User: The target is a DUF4429 domain-containing protein.

Target sequence: MALFGGKDKEPEVEIFTAEPNERVFEFKKSKTIVRIDDYFIRIARKSNMSNMLLHGLDGEKSILLSAITAYQLKEPGATVGYLQLVYPGSADTKGGVFDAVKDENTVTFVKEDKQAILELKIAIETALKNKVQK

Starting nanobody: QVQLQESGGGLVQPGGSLRLSCAASGSLSNVVEVGWYRQVPGKERELVATIYFLGFTRFADSARGRFTISRGNAKNTVYLQMNNLKPEDTAVYYCWSRKPYSSGGDTWGQGTQVTVSS

A model of the two together, with the target as the first chain:
């Protein structure tokens, strides 16, 4: 549920909503939504705070699937796991989990998210395979 | 095991509004997505609107801009607010929920009739 507006405005049209045929992956602990269609993978984080200087807390990052060249996957253990998308102009997470939590190209996840991350990984690999075959 | 019960259906004039409620008899914490489908006789059930645990939504094109979906404060109720209703919105509306990502089962409510006519 995303409501925008104040006393003087009706709720605005919701920008972050899925089309009927998009695949959507929810990561409850990291409060992250990933959606994927034929052309884009999109990563959005639900804001817990109203501080506008917090990195990307109320935005959605959209990345062309055709631009993705690789992904990096770290399993959860003593710290959260992550899946990072790599494309021209992106940077690898070098600070590990701390940098991954702030990185807009990265989804962090916990052990309870293993099925969601597996299905997301398969969706990404399918898109990469189709890119090679086309 | 979650059981779903709809309420709020009825007869309304074109341009009117209705609010559908779906009460879950169990916890919705183990479902990925919950919301509403509808069925016109002779057709397959179609998506209307759904909502994820974090509040992220999905809408059919026909519902976008006219309908809103929300979860109640107790988190065991889902509401569909339908505004500017049109005769083509006439259908049986079903509450629906889906378990985690593998081939988990869907749960359906019994349905509530919405009729939009003069």
């Amino acid at each position: 549920m995303a409501l925008f507006g104040g006393k003087d405005k009706e709720p605005e049209v919701e920008i972050f909503t899925a089309e009927p045929n998009e695949r959507v992956f929810e990561f409850k602990k990291s409060k992250t939504i990933v959606r994927i269609d034929d052309y884009f993978i999109r990563i959005a984080r639900k804001s817990n705070m109203s501080n506008m200087l917090l990195h990307g807390l109320d935005g959605e990052k959209s990345i062309l699937l055709s631009a993705i060249t690789a992904y990096q996957l770290k399993e959860p253990g003593a710290t959260v796991g992550y899946l990072q998308l790599v494309y021209p102009g992106s940077a690898d997470t070098k600070g590990g989990v701390f940098d991954a939590v702030k990185d807009e190209n990265t989804v962090t996840f916990v052990k309870e998210d293993k099925q969601a991350i597996l299905e997301l990984k398969i969706a990404i690999e399918t898109a990469l395979k189709n890119k090679v075959q086309k | 095991q979650v059981q779903l019960q709809e309420s709020g259906g009825g007869l309304v004039q074109p341009g009117g509004s209705l609010r559908l409620s779906c009460a879950a008899s169990g916890s919705l914490s183990n479902v990925v997505e919950v919301g509403w489908y509808r069925q016109v006789p002779g057709k397959e059930r179609e998506l209307v609107a759904t909502i994820y645990f974090l509040g992220f939504t999905r809408f059919a094109d026909s519902a976008r801009g006219r309908f809103t979906i929300s979860r109640g404060n107790a988190k065991n109720t889902v509401y569909l607010q339908m505004n500017n209703l049109k005769p083509e919105d006439t259908a049986v509306y079903y509450c629906w929920s889906r378990k985690p990502y593998s081939s988990g089962g869907d749960t359906w409510g019994q349905g509530t009739q919405v009729t939009v006519s003069s």

Expert: All structures and effects on binding discussed here are computed predictions, not measurements.

User: With each chain numbered sequentially, what does the binder mutation set Y52L+L54T+Y101H do?

Expert: It gives a large predicted loss against the starting design, which remains the template. In the binder's CDR2, Y52 rests on target V24 and E26, and L54 on target E26, K31 and I33. In CDR3, Y101 lies against target F25, A116 and E119. Smaller side chains may cover these surfaces poorly, but the variant has no reliable pose and no single mutation can be blamed.

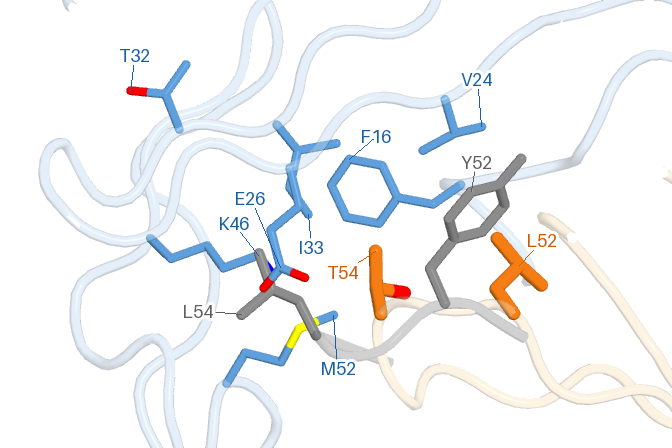
L54T+Y52L near target V24, E26 and I33, with old side chains gray, new ones orange and target residues blue. Throughout, dashed lines are the polar contacts of just the one model drawn; the discussion ignores those that don't recur across predictions.

User: What about F56V?

Expert: It ranks far lower. Binder F56, in CDR2, covers target F16, T17, A18, V24, I33 and R35. Valine is probably too small for this largely nonpolar patch, though its own contacts cannot be modelled with confidence.

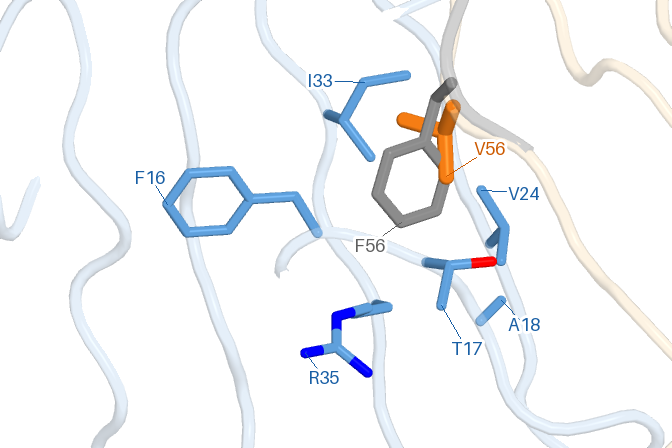
F56V, overlaid on the template pose, near target F16, V24, I33 and R35.

User: And L54F?

Expert: This is expected to hurt badly. Binder L54 fits among target E26, K31 and I33 while its backbone hydrogen-bonds to target E26 and K46. No dependable pose emerges with phenylalanine, which suggests that shape matters here as well as hydrophobicity.

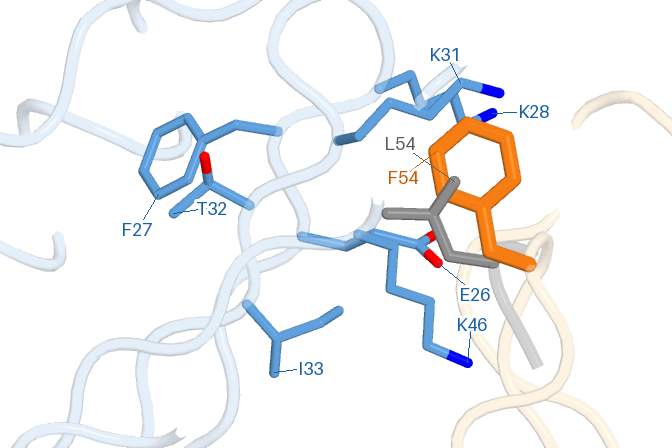
L54F near target E26, K31, I33 and K46.

User: How does S29Y+L54Y+F56L fare?

Expert: The predicted effect is strongly negative, and the binder's placement becomes uncertain. Its S29, in CDR1, makes only a backbone hydrogen bond to target K28, whereas its L54 and F56 both press against target I33. Given L54F, another ring at 54 is a plausible cause, but this trial does not isolate it.

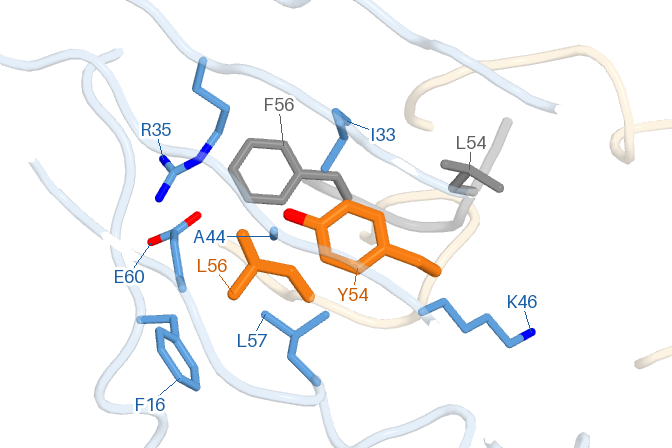
L54Y+F56L near target F16, I33, R35 and K46.

User: What does S29E do?

Expert: It ranks about level, so the template stays. The hydrogen bond to target K28 persists, as one might expect of a backbone contact, and the new glutamate forms no salt bridge with that lysine.

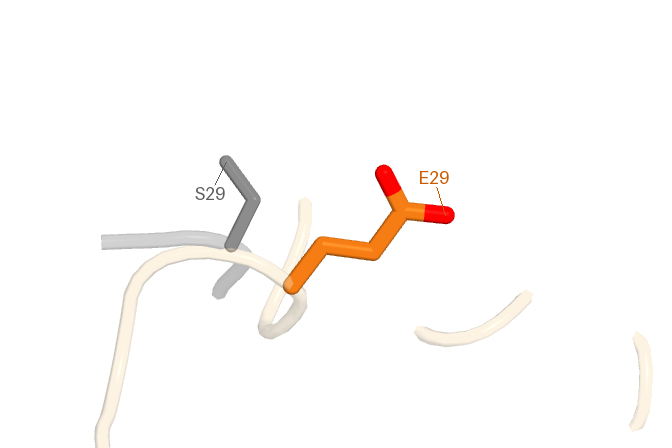
S29E, with no target residue close enough to draw.

User: And Y101I?

Expert: It brings a large predicted loss. Binder Y101 spans target F25, on a strand, and A116 and E119, on a helix, and hydrogen-bonds to the backbone of target E26. Isoleucine has neither the ring nor the hydroxyl, which may explain the result, although there is no trustworthy pose to inspect.

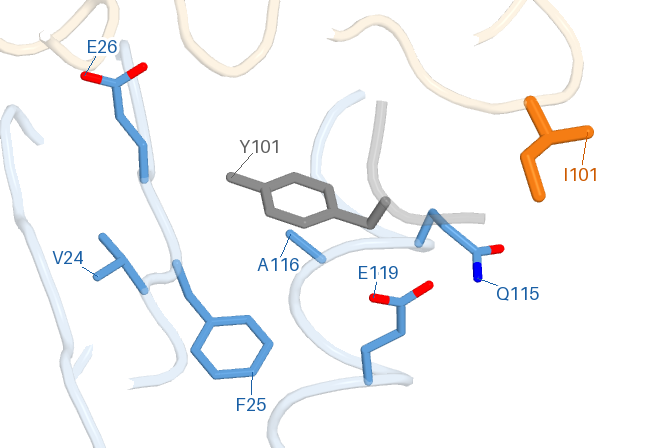
Y101I, overlaid on the template pose, near target F25, E26, A116 and E119.

User: What happens with Y52F+F56I+P100Q?

Expert: This is a predicted gain and becomes the template. Binder F52 keeps tyrosine's contacts with target V24 and E26. Binder I56 holds target F16, T17, I33 and R35 but gives up A18 and V24. In CDR3, where proline had no stable contact, Q100 hydrogen-bonds to the target E26 backbone and touches target A116.

Elsewhere, binder R58 gains contact with target E19, and binder T57 loses its hydrogen bonds to target T17. Glutamine supplies a donor that proline lacks, but this trial cannot divide the credit.

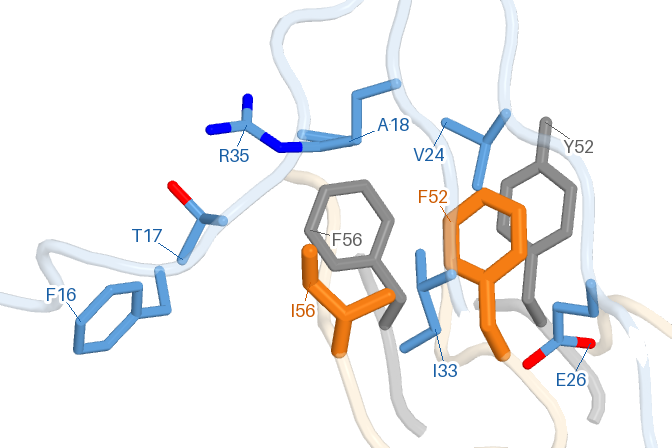
F56I+Y52F near target F16, V24, E26 and I33.

User: How about L54N+I56V+Y101H?

Expert: It ranks far below the new template, with no reliable pose. Asparagine puts a polar group where binder L54 meets target E26, K31, I33 and K46. Valine shortens the side chain facing target F16, and histidine replaces a tyrosine now resting on target Q115 and A116. Any of these could contribute.

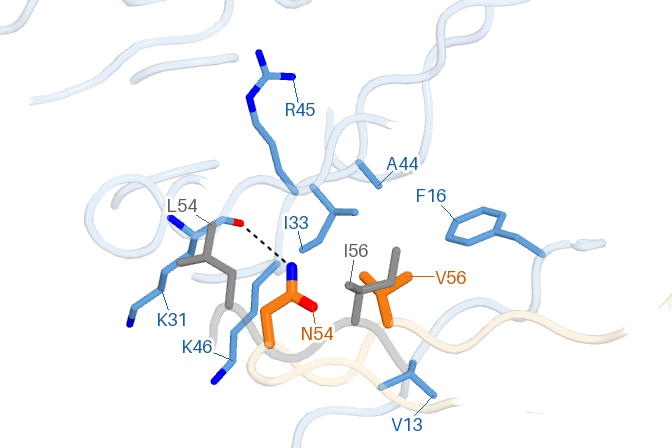
L54N+I56V near target F16, K31, I33 and K46.

User: What does the reversion F52Y do?

Expert: It is expected to hurt, so F52 stays. Both rings contact target V24 and E26, while binder R58 loses its contact with target E19. The local contacts do not explain the hydroxyl's cost, but the result suggests that Y52F contributes to the earlier gain.

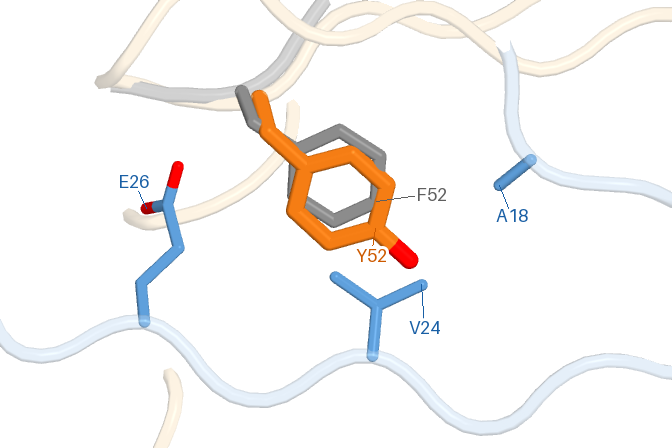
F52Y near target A18, V24 and E26.

User: And F52S+F53H+G55L?

Expert: The predicted loss is large, and the complex cannot be placed confidently. Within CDR2, serine removes the ring on target V24 and E26, and histidine makes the ring against target K28 more polar. G55 has no stable contact, but leucine there might crowd or strain the loop. These possible causes cannot be separated.

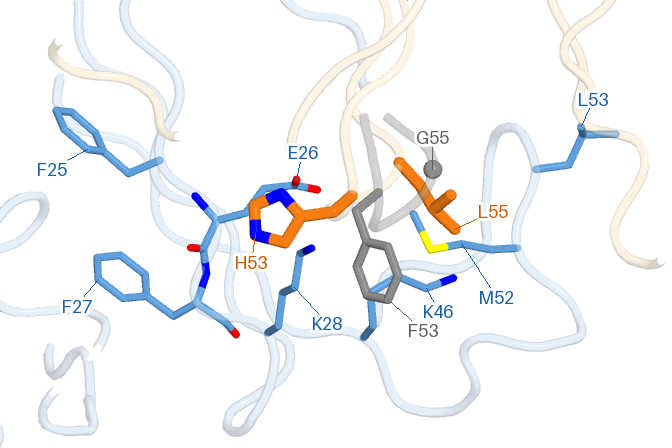
F53H+G55L, overlaid on the template pose, near target E26, K28 and K46.

User: What about N30D+F53Y+T57K?

Expert: The predicted effect is positive, and all three mutations enter the template. In CDR2, K57 replaces threonine's hydrogen bond to target E14 with a salt bridge and packing, and keeps the backbone pairing with target A18. Binder Y53 still lies against target K28 and bonds through its backbone to target E26. Neither N30 nor D30, in CDR1, makes a lasting contact. The charge pair is a likely contributor, but it is not tested alone, and the pose also shifts.

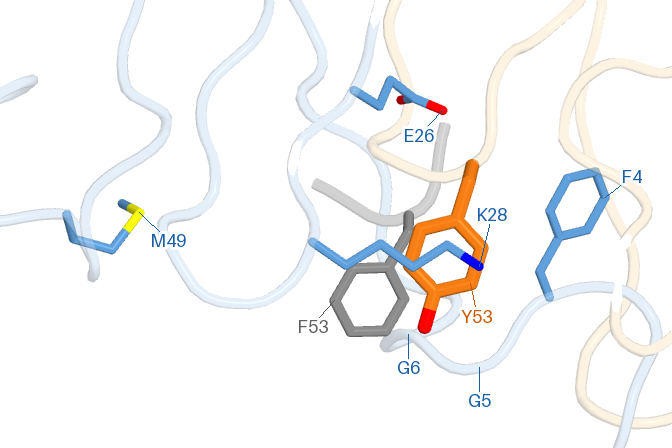
F53Y near target E26, K28 and M49.

User: How does V31T fare?

Expert: It ranks higher and is carried forward. Binder V31, in CDR1, touches target L3, whereas the similarly sized but more polar threonine has no consistent partner. The binder repositions, and its Y101 backbone gains a hydrogen bond to target Q115, so the benefit may be indirect.

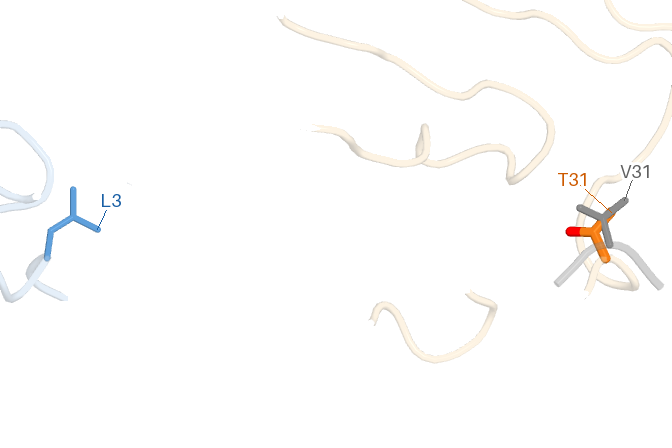
V31T near target L3.

User: What does G55K+I56H+R58H do?

Expert: It is expected to hurt greatly and yields no dependable pose. Lysine adds bulk where binder G55 just grazes target E26, and H56 brings polarity to the patch around target F16 and I33. Binder R58 lies along target A18 and P20 and hydrogen-bonds to the backbone of E19, P20 and E22, a network that histidine probably cannot match. Each mutation's share is unknown.

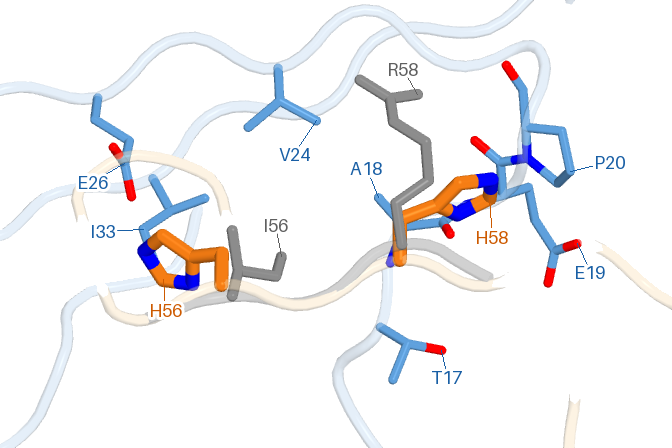
I56H+R58H, overlaid on the template pose, near target A18, E19, P20 and I33.

User: And S102H?

Expert: The predicted effect is neutral, and the template keeps serine. Binder S102, in CDR3, only brushes target Q115 and E119. Histidine leans on Q115 and hydrogen-bonds to it, so added contacts need not raise a design's rank.

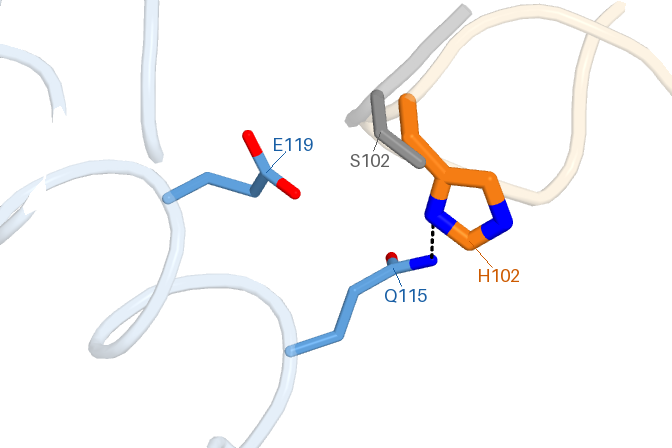
S102H near target Q115 and E119.

User: What happens with V32P+Y53S+Y101N?

Expert: It ranks lower and is not kept. In CDR1, P32 skims target E26 much as valine does. Binder S53 trades ring packing on target K28 for a side-chain hydrogen bond to target E26. Binder N101 loses tyrosine's contacts with target F25, E26, Q115, A116 and E119. Losing the rings probably matters, though the contacts do not explain why this loss is milder than that of Y101I on the starting design.

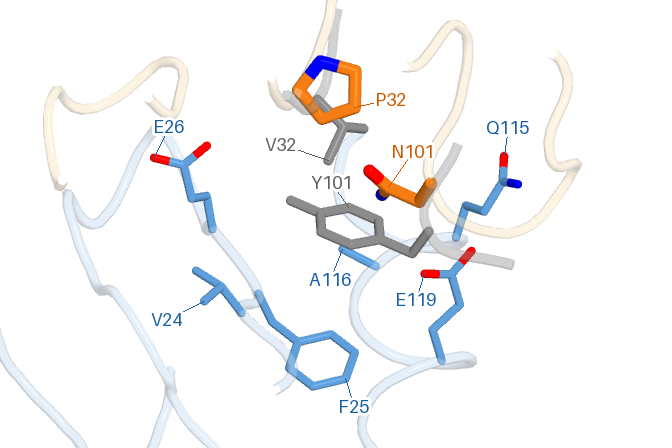
Y101N+V32P near target F25, E26, Q115 and E119.

User: Which design ranks highest overall, and what does this target want from a binder?

Expert: The best carries N30D+V31T+Y52F+F53Y+F56I+T57K+P100Q, a large predicted gain over the start.

Its sequence: QVQLQESGGGLVQPGGSLRLSCAASGSLSDTVEVGWYRQVPGKERELVATIFYLGIKRFADSARGRFTISRGNAKNTVYLQMNNLKPEDTAVYYCWSRKQYSSGGDTWGQGTQVTVSS

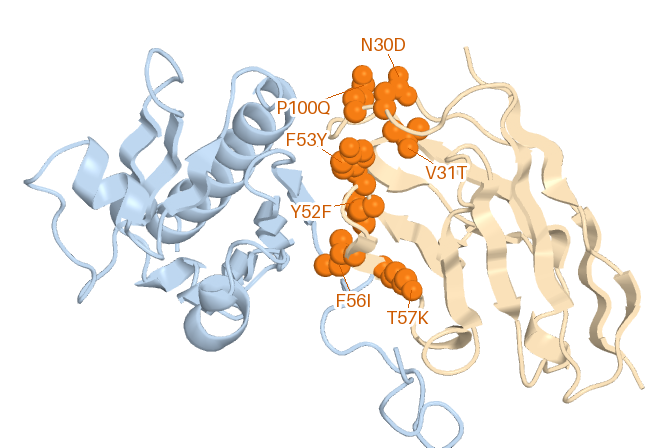
The final complex, with the target pale blue, the binder pale orange and side chains that differ from the start as orange spheres.

The predictions favor an interface carried by a hydrophobic CDR2: phenylalanine at 52 against target V24 and E26, an aromatic ring at 53 against target K28, leucine at 54 beside target K31 and I33, and isoleucine or phenylalanine at 56 over target F16 and I33. Next to these, the best design has lysine at 57 paired with target E14 and arginine at 58 bonding to the backbone around target P20, though neither is tested alone.

Outside CDR2, the predictions favor tyrosine at 101, spanning the target's strand and helix, threonine over valine at 31, and possibly glutamine at 100. Binder positions 29 and 102 each tolerate the single mutation tried.

The predictions argue against restoring tyrosine at binder position 52, placing a ring at 54, shrinking 56 to valine or replacing Y101. Every trial that changes L54 or Y101 ranks lower.